# Redesigning an antibody Fv against cystatin-B

The starting design is an antibody Fv modelled against cystatin-B, a cysteine protease inhibitor, from Clupeocephala.

Target: MLCGGTSQAKEADQEIQQLCDSMKPHAEQKAGKTYDVFTARSYKTQVVAGTNYFIKVHVGGDDHVHLRVHKQLPCNGGETSLSAMQQSKTHHDPIEFF

Starting design: VH: QVQLVQSGAEVKKPGASVKVSCKASGYTFTDLSISWVRQAPGQGLEWMGVIDLGDYTAYAQKLQGRVTMTTDTSTSTAYMELRSLRSDDTAVYYCAREHIINLGVWGQGTTVTVSS VL: DIQMTQSPSSLSASVGDRVTITCRASEDVDFDLSWYQQKPGKAPKLLIYAASFLQTGVPSRFSGSGSGTDFTLTISSLQPEDFATYYCQQLKRGTTFGQGTKLEIK

Computed backbone of the complex, before any changes:
Amino acid sequence: MLCGGTSQAKEADQEIQQLCDSMKPHAEQKAGKTYDVFTARSYKTQVVAGTNYFIKVHVGGDDHVHLRVHKQLPCNGGETSLSAMQQSKTHHDPIEFF
Amino acid sequence: QVQLVQSGAEVKKPGASVKVSCKASGYTFTDLSISWVRQAPGQGLEWMGVIDLGDYTAYAQKLQGRVTMTTDTSTSTAYMELRSLRSDDTAVYYCAREHIINLGVWGQGTTVTVSS
Amino acid sequence: DIQMTQSPSSLSASVGDRVTITCRASEDVDFDLSWYQQKPGKAPKLLIYAASFLQTGVPSRFSGSGSGTDFTLTISSLQPEDFATYYCQQLKRGTTFGQGTKLEIK
């Protein structure tokens, strides 16, 4: 039994940034504003029926949001969705599951 | 730098099977997610299916029962096997890395010719 | 299944022209739409993801727009190397490609 799977945040890569880009309109709708900066910084994953991605996104200055994005298993259609969002985070706020 | 390198061309008779390989470099074991797409001569792109982390699959309904997709994590290689071949299975078969929401990296293609 | 219909099936244009290709989905696919370029004998190449985002390394003359069911790929000033077939693809639910649009340079 291995301990410590994916509990530490990983640096965002191009794949995570592209996922954030696809969620940007939904994040703006939830926040009630537009973002000129929407840069993924780091993320954690959680295996469920599919995968939850918890992503720290820089949105200008020291302002960050944390996104929860769900990706379904292929057999369930493989859809992605923005299932939750936390605003008013800083770069120091750790990614937590929510 | 991500690359996908596929096995060489195949010539098969109707009723046979073909297994195409797709070797990934620049991926870790946990990142391997591969779609398969084929293209008959002069035709458009046809999605065949996907294999994701933990060997989860989805196949195009047209191919259910005839296709099997697998991975070998020790060699970072994905496989697509198509059984009970027919002449209309003649196509170029591509593997592509599924980047969560797009097909950003493609293999070079494997030509499969099915003829009597 | 979500059907993707491209228009036109083919077109000819001159270097420097503005070219527009459309893609219609049979149901709402949100922004989950990609565009690919394929040259003869080559694998497809991703141009646009999430309807409007340019893939790294793709020239800025390419752009995408739309959401829901109606999408457009635009080449603002056609170059000789843009001779190719273009495909849209939805990834909202499963995966479906459009039938392709062949672009010929006069």

Every structure and outcome here is a computational prediction, and none is a laboratory measurement. H: and L: mark the binder's heavy and light chains, unprefixed residues are the target's, and numbering is sequential along each chain.

CDR-H3 sits centrally, with H:Ile100 and H:Ile101 against the target's helical Leu19, flanked by salt bridges from H:Arg97 to Glu15 and H:Glu98 to Lys71. CDR-H2 surrounds Pro74. The light chain follows the helix from Gln14 to His26 and reaches the loop at Gly77. Each trial modifies the incumbent, the best design so far.

## Trial 1: H:Glu98Tyr, L:Asp30Ser, L:Phe53Lys, L:Arg93Thr

What happens when three charges go and another arrives?

Result: The design ranks lower. H:Tyr98 cannot keep the Lys71 salt bridge, L:Ser30 loses the His26 hydrogen bond, and L:Thr93 no longer reaches Glu79. L:Lys53 still meets Asp21 but brings positive charge near Lys24. Any of these could contribute.

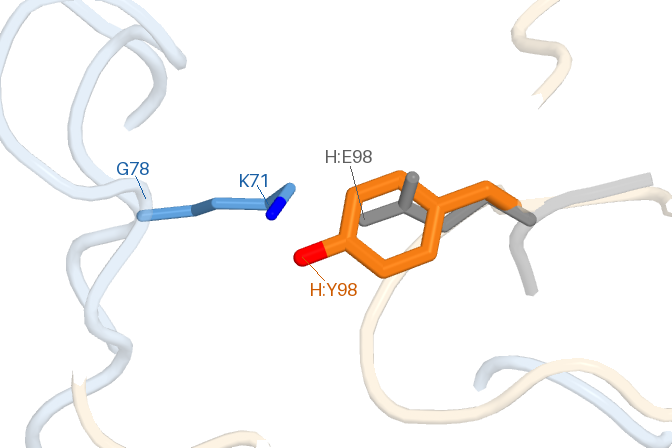
H:Glu98Tyr near Lys71 and Gly78, with the old side chain gray, the new one orange and target residues blue. Here and below, any dashes link polar atoms that lie close in one sampled model; the text goes by what most predictions agree on, which may be fewer bonds.

## Trial 2: L:Phe31Tyr

Does a hydroxyl on this CDR-L1 ring matter?

Result: Predicted binding is essentially unchanged, so the incumbent stays. Either ring rests on Pro25, as aromatics often do on proline. The H:Glu98 salt bridge to Lys71 disappears, suggesting it is not essential.

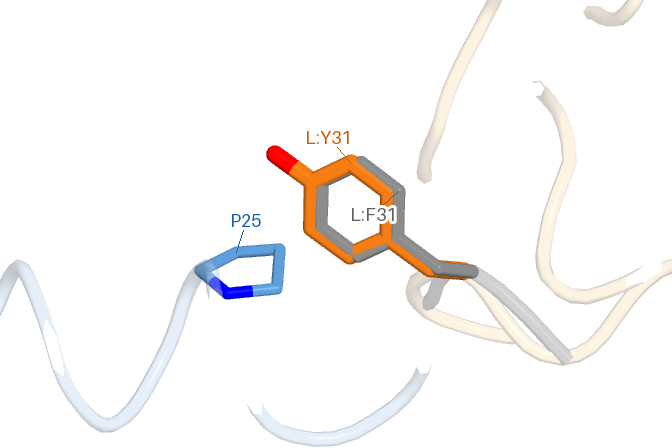
L:Phe31Tyr beside Pro25.

## Trial 3: H:Tyr56Pro, H:Arg97Tyr, H:Ile100Val, L:Asp30Glu

How do changes across CDR-H2, CDR-H3 and CDR-L1 fare?

Result: The combination is predicted to weaken binding. H:Pro56 trades Leu73 and Pro74 for Cys75, and H:Tyr97 reduces the Glu15 salt bridge to a hydrogen bond. The shorter H:Val100 keeps Leu19 but loses side-chain packing with Tyr53 and Lys71. L:Glu30 still bonds to His26, so the heavy-chain changes seem likelier causes.

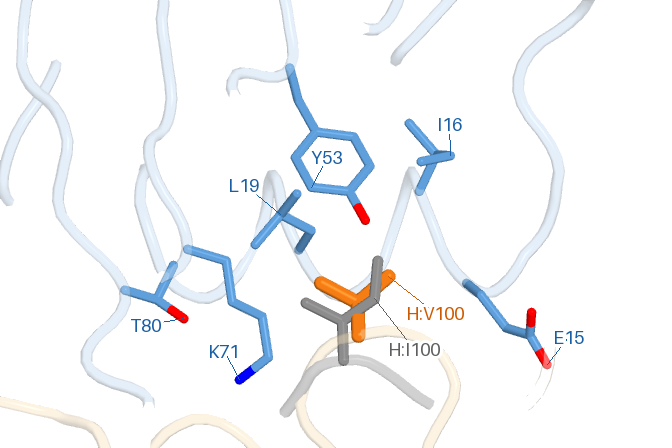
H:Ile100Val among Glu15, Ile16, Leu19, Tyr53, Lys71 and Thr80.

## Trial 4: L:Phe53Tyr

What does tyrosine do in CDR-L2?

Result: The design ranks about level and is not adopted. Both rings lie against Asp21, and the hydroxyl finds no new partner.

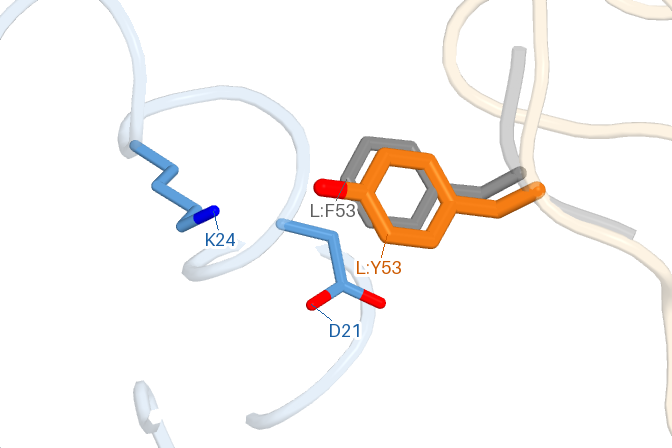
L:Phe53Tyr near Asp21 and Lys24.

## Trial 5: L:Phe31Tyr, L:Gly94His

How does a CDR-L3 histidine combine with the CDR-L1 tyrosine?

Result: Predicted binding holds steady, as does the incumbent. L:Tyr31 stays on Pro25. L:His94 keeps glycine's backbone hydrogen bond to Gly77, leans on that residue and bonds to the Pro74 backbone, while L:Arg93 gains a salt bridge to Glu79. The extra contacts bring no evident benefit.

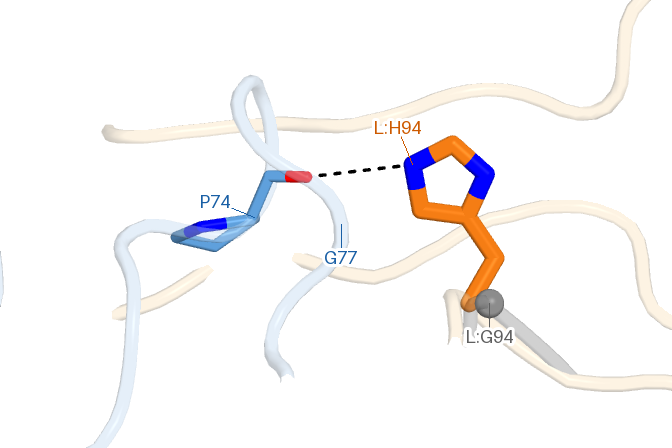
L:Gly94His with Pro74 and Gly77.

## Trial 6: L:Phe31Gln, L:Gln55Ser

What do smaller polar residues do in CDR-L1 and CDR-L2?

Result: The pair is expected to hurt binding. L:Gln31 only grazes Ser22 and Pro25, lacking the ring's flat face, and L:Ser55 appears too short to keep the Gln18 hydrogen bond. Either loss could be responsible.

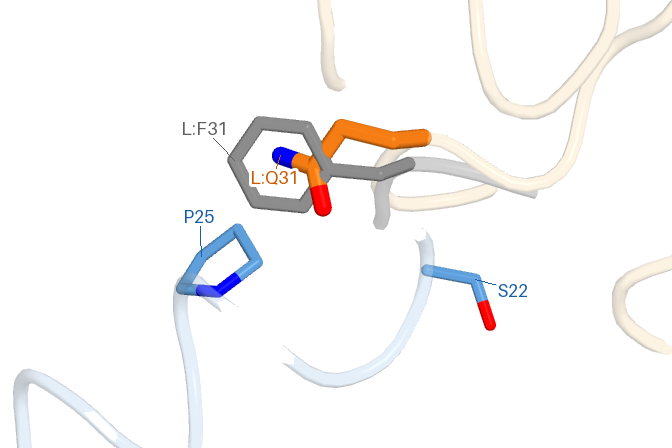
L:Phe31Gln near Ser22 and Pro25.

## Trial 7: L:Arg93Phe

What if a ring replaces the CDR-L3 arginine?

Result: Predicted binding is reduced. Arginine only brushes Gly77 and Glu79, and phenylalanine brushes just Gly77. Positive charge near Glu79 may matter even without close contact. The H:Glu98 salt bridge also goes, but that happens without penalty in trial 2.

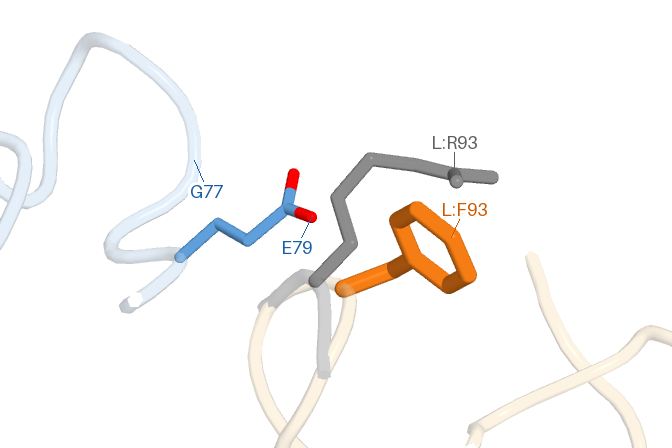
L:Arg93Phe near Gly77 and Glu79.

## Trial 8: H:Ala58Glu, H:Glu98Arg

How does the heavy chain take a new acid and a charge reversal?

Result: The design is inferior by the score. H:Arg98 sets a positive charge beside Lys71, replacing attraction with probable repulsion. H:Glu58 loses alanine's nonpolar fit against Pro74, and H:Val50 loses that contact too.

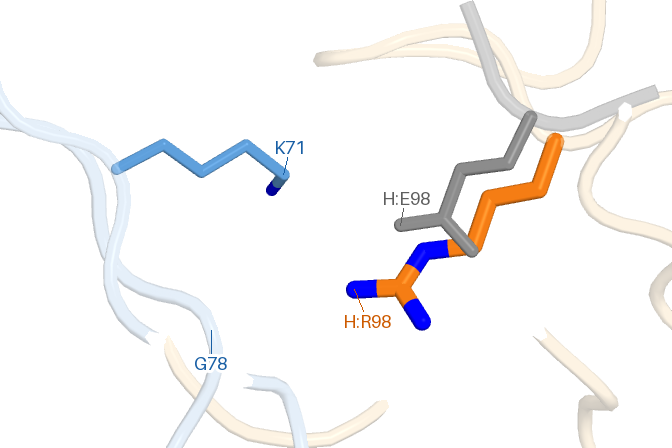
H:Glu98Arg near Lys71 and Gly78.

## Trial 9: H:His99Asn

What does a small amide do in CDR-H3?

Result: This change is predicted to strengthen binding, and it joins the incumbent. Histidine touches and hydrogen-bonds to Glu15, whereas asparagine only touches it. The contacts do not explain the gain, though a smaller residue might ease the loop's fit.

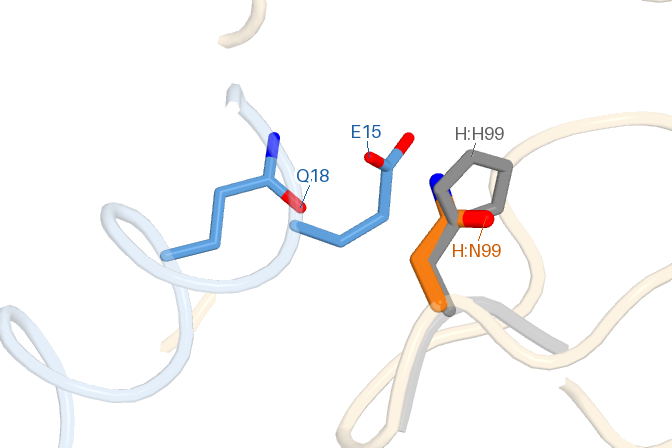
H:His99Asn near Glu15 and Gln18.

## Trial 10: L:Asp32Gln

Does neutralizing this CDR-L1 acid matter?

Result: Predicted binding is about the same, and the change is dropped. Aspartate skims Thr80, and glutamine also skims Ser22 and Met23, while L:Arg93 settles against Gly77. Removing the charge alone seems to do little.

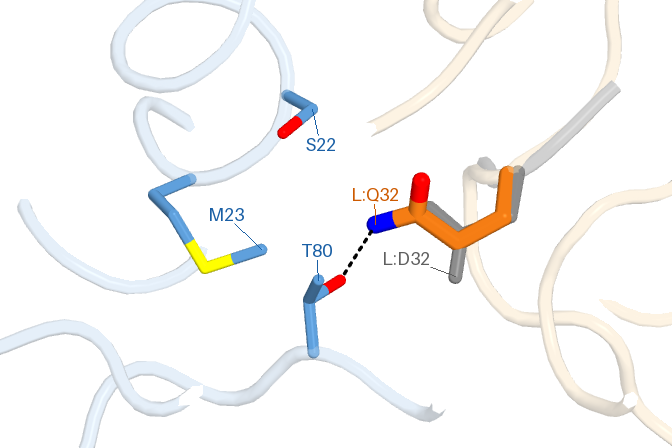
L:Asp32Gln near Ser22, Met23 and Thr80.

## Trial 11: H:Asp31Glu, L:Asp30Gly, L:Phe31Ile, L:Gly94Leu

How do a longer acid, a glycine and two aliphatic residues combine?

Result: They rank below the incumbent. H:Glu31 preserves the Lys10 salt bridge, L:Ile31 meets Ser22 and Pro25, and L:Leu94 adds packing against Pro74 and Gly77. However, L:Gly30 gives up His26, and H:Ile100 loses its backbone hydrogen bond to Lys71. Those losses may outweigh the additions.

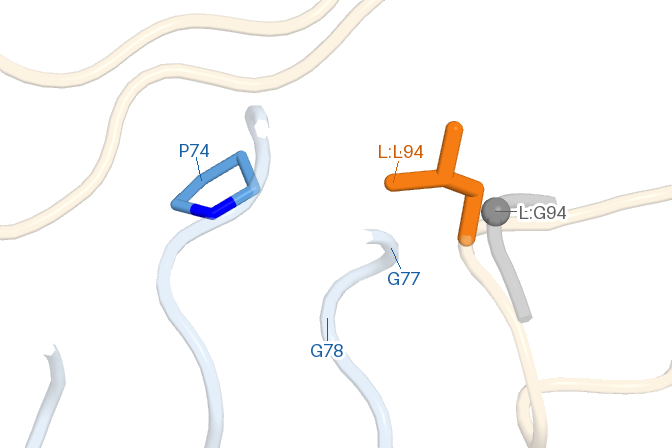
L:Gly94Leu with Pro74, Gly77 and Gly78.

## Trial 12: L:Lys92Tyr, L:Gly94His

What do two new rings do in CDR-L3?

Result: Together they are predicted to weaken binding. L:Tyr92 lies against Glu79 as lysine does, but without the complementary charge. L:His94 again bonds to the Pro74 and Gly77 backbones, while H:Ile100 loses its packing against Lys71. The contacts give no clear cause.

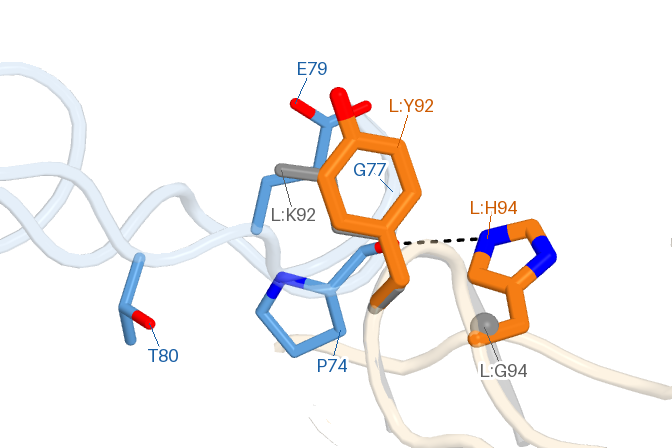
L:Lys92Tyr and L:Gly94His with Pro74, Gly77, Glu79 and Thr80.

## Trial 13: H:Ala58Tyr, L:Phe53Leu

What if CDR-H2 gains a ring and CDR-L2 loses one?

Result: The design ranks far lower. H:Tyr58 touches Cys75 as well as Pro74, and L:Leu53 keeps Asp21, so lost contacts cannot explain the drop. Crowding near Pro74 and a poorer fit without the CDR-L2 ring are both possible.

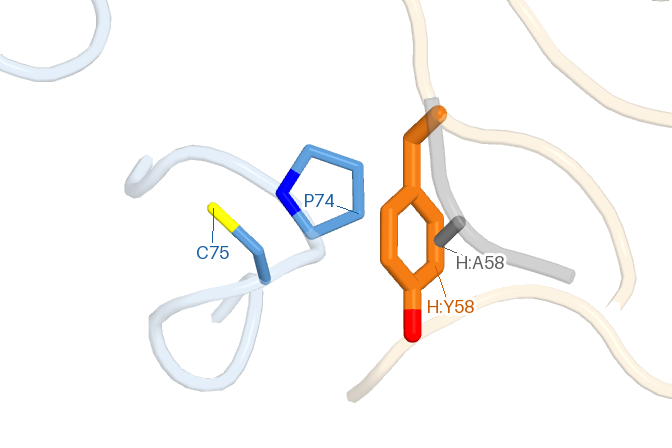
H:Ala58Tyr beside Pro74 and Cys75.

## Trial 14: L:Asp32Ile, L:Phe53Tyr

How does a CDR-L1 isoleucine pair with the CDR-L2 tyrosine?

Result: Predicted binding is improved, and both changes enter the incumbent. L:Ile32 trades a faint contact with Thr80 for faint ones with Ser22 and Met23, while L:Tyr53 stays on Asp21. L:Asp30 closes in on His26 and L:Arg93 on Gly77. Since the tyrosine alone is neutral in trial 4, a nonpolar residue near Met23 is a plausible, though untested, explanation.

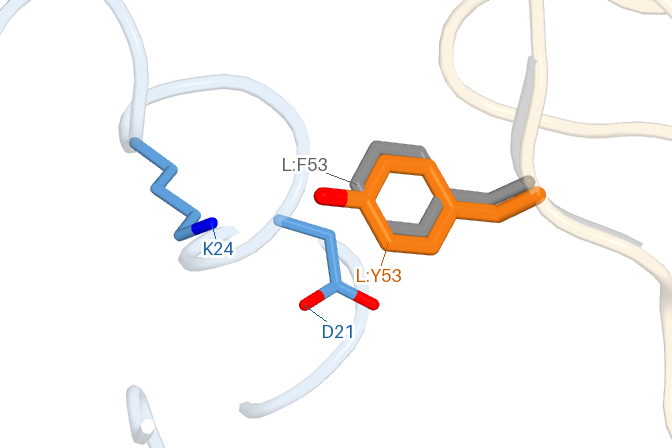
L:Phe53Tyr near Asp21 and Lys24.

## Trial 15: L:Asp30Trp, L:Leu91Tyr

What do larger aromatics do in CDR-L1 and CDR-L3?

Result: They are expected to hurt binding. L:Trp30 touches His26 but loses the hydrogen bond. L:Tyr91 just reaches Lys71 and Thr80, where leucine makes no lasting contact. L:Lys92 gains a backbone bond to Thr80, but H:Ile101 leaves Gln18, so the bulk may be shifting the interface.

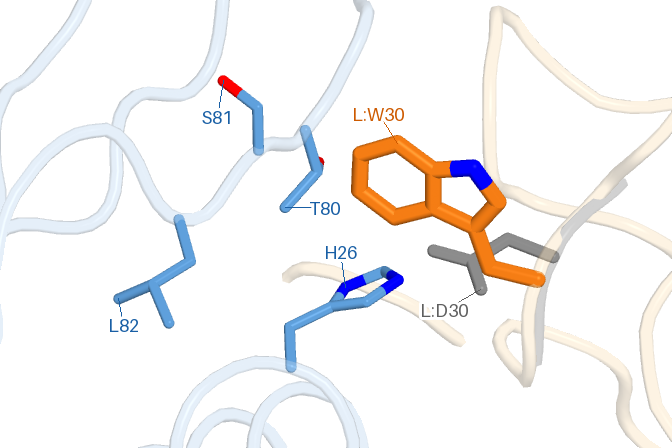
L:Asp30Trp with His26, Thr80, Ser81 and Leu82.

## Trial 16: H:Asp31Leu, H:Asn102Lys, L:Asp30Ser, L:Ile32Leu

How do paired changes in each chain fare?

Result: The design is far inferior by the score. The complex cannot be modelled reliably, so its new contacts are unknown. The replaced residues supply the Lys10 salt bridge, hydrogen bonds to Gln18 and His26, and light contact with Ser22 and Met23. Disturbing them together may leave the binder poorly anchored.

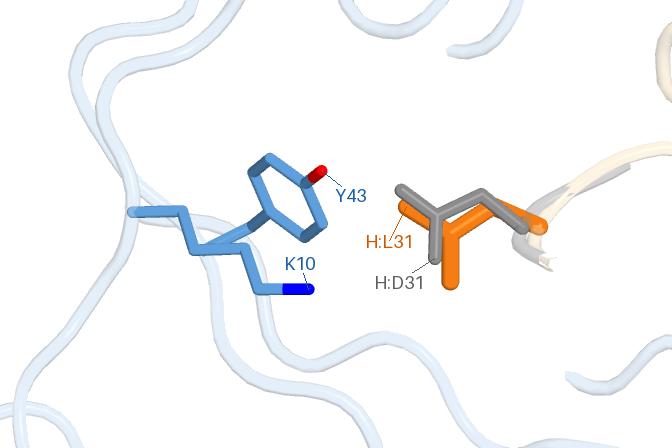
H:Asp31Leu with Lys10 and Tyr43.

## Trial 17: H:Asp31Gly, H:Leu32Tyr, H:Thr57Ile, L:Asp30Gly

What follows when two acids become glycine and two other residues grow?

Result: Predicted binding is reduced. The glycines forfeit the Lys10 salt bridge and His26 hydrogen bond. H:Tyr32 remains marginal at Glu15, now also grazing Asp13, and H:Ile57 stays as distant from Pro74 and Cys75 as threonine. L:Ile32 fits closer to Met23 and Thr80, apparently without compensating.

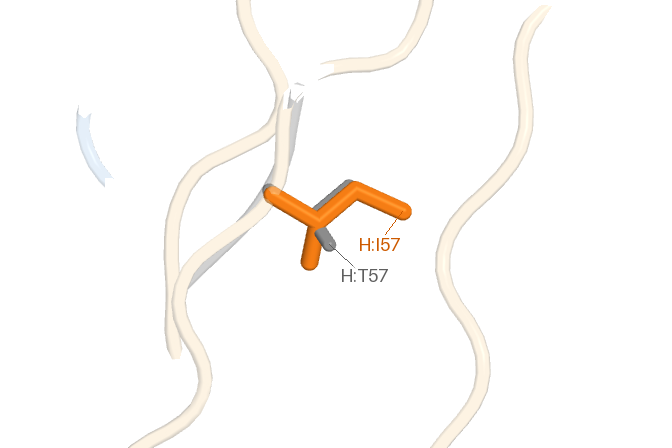
H:Thr57Ile, with no target residue near enough to draw.

## Trial 18: L:Phe31Tyr, L:Thr56Asn, L:Lys92Tyr, L:Gly94His

How do changes across all three light-chain loops combine?

Result: The design ranks higher and becomes the incumbent. L:Tyr31 keeps Pro25, and L:Asn56, like threonine, only brushes Gln14. L:Tyr92 turns loose contact into packing and a hydrogen bond with Glu79, and L:His94 adds its bond to the Pro74 backbone. The same CDR-L3 pair ranks lower in trial 12, without that Glu79 bond, so its value seems to depend on its surroundings. No single change can take the credit.

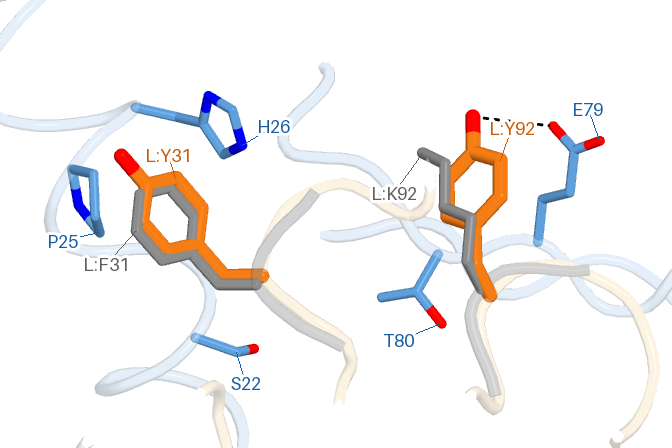
L:Lys92Tyr and L:Phe31Tyr with Ser22, Pro25, His26, Glu79 and Thr80.

## The final design

The trial 18 design is the overall best, ranking far above the start with a confidently predicted interface. It carries H:His99Asn, L:Phe31Tyr, L:Asp32Ile, L:Phe53Tyr, L:Thr56Asn, L:Lys92Tyr and L:Gly94His.

Final design: VH: QVQLVQSGAEVKKPGASVKVSCKASGYTFTDLSISWVRQAPGQGLEWMGVIDLGDYTAYAQKLQGRVTMTTDTSTSTAYMELRSLRSDDTAVYYCARENIINLGVWGQGTTVTVSS VL: DIQMTQSPSSLSASVGDRVTITCRASEDVDYILSWYQQKPGKAPKLLIYAASYLQNGVPSRFSGSGSGTDFTLTISSLQPEDFATYYCQQLYRHTTFGQGTKLEIK

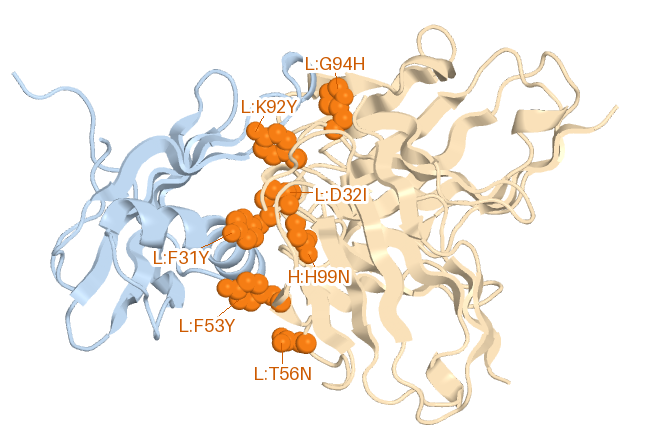
The final complex, with the target pale blue, the binder pale orange and changed side chains as orange spheres.

## What this target wants

The predictions favor a nonpolar center, with H:Ile100 and H:Ile101 on Leu19, and H:Val50, H:Tyr56 and a small H:Ala58 around Pro74. Along the helix, they favor polar partners: H:Arg97 for Glu15, H:Asn102 and L:Gln55 for Gln18, L:Tyr49 for Asp21, and L:Asp30 for His26. Rings at L:31 and L:53 suit Pro25 and Asp21. Asparagine is preferred to histidine at H:99, and isoleucine appears to suit L:32.

At the Pro74 to Glu79 stretch, they favor L:Arg93, with L:Tyr92 and L:His94 supplying hydrogen bonds in the final background.

They disfavor phenylalanine at L:93 and, on evidence from combined changes only, positive charge near Lys71 or Lys24, bulk at H:58, and removing the acids at H:31 and L:30. Extra contacts alone do not reliably improve predicted binding.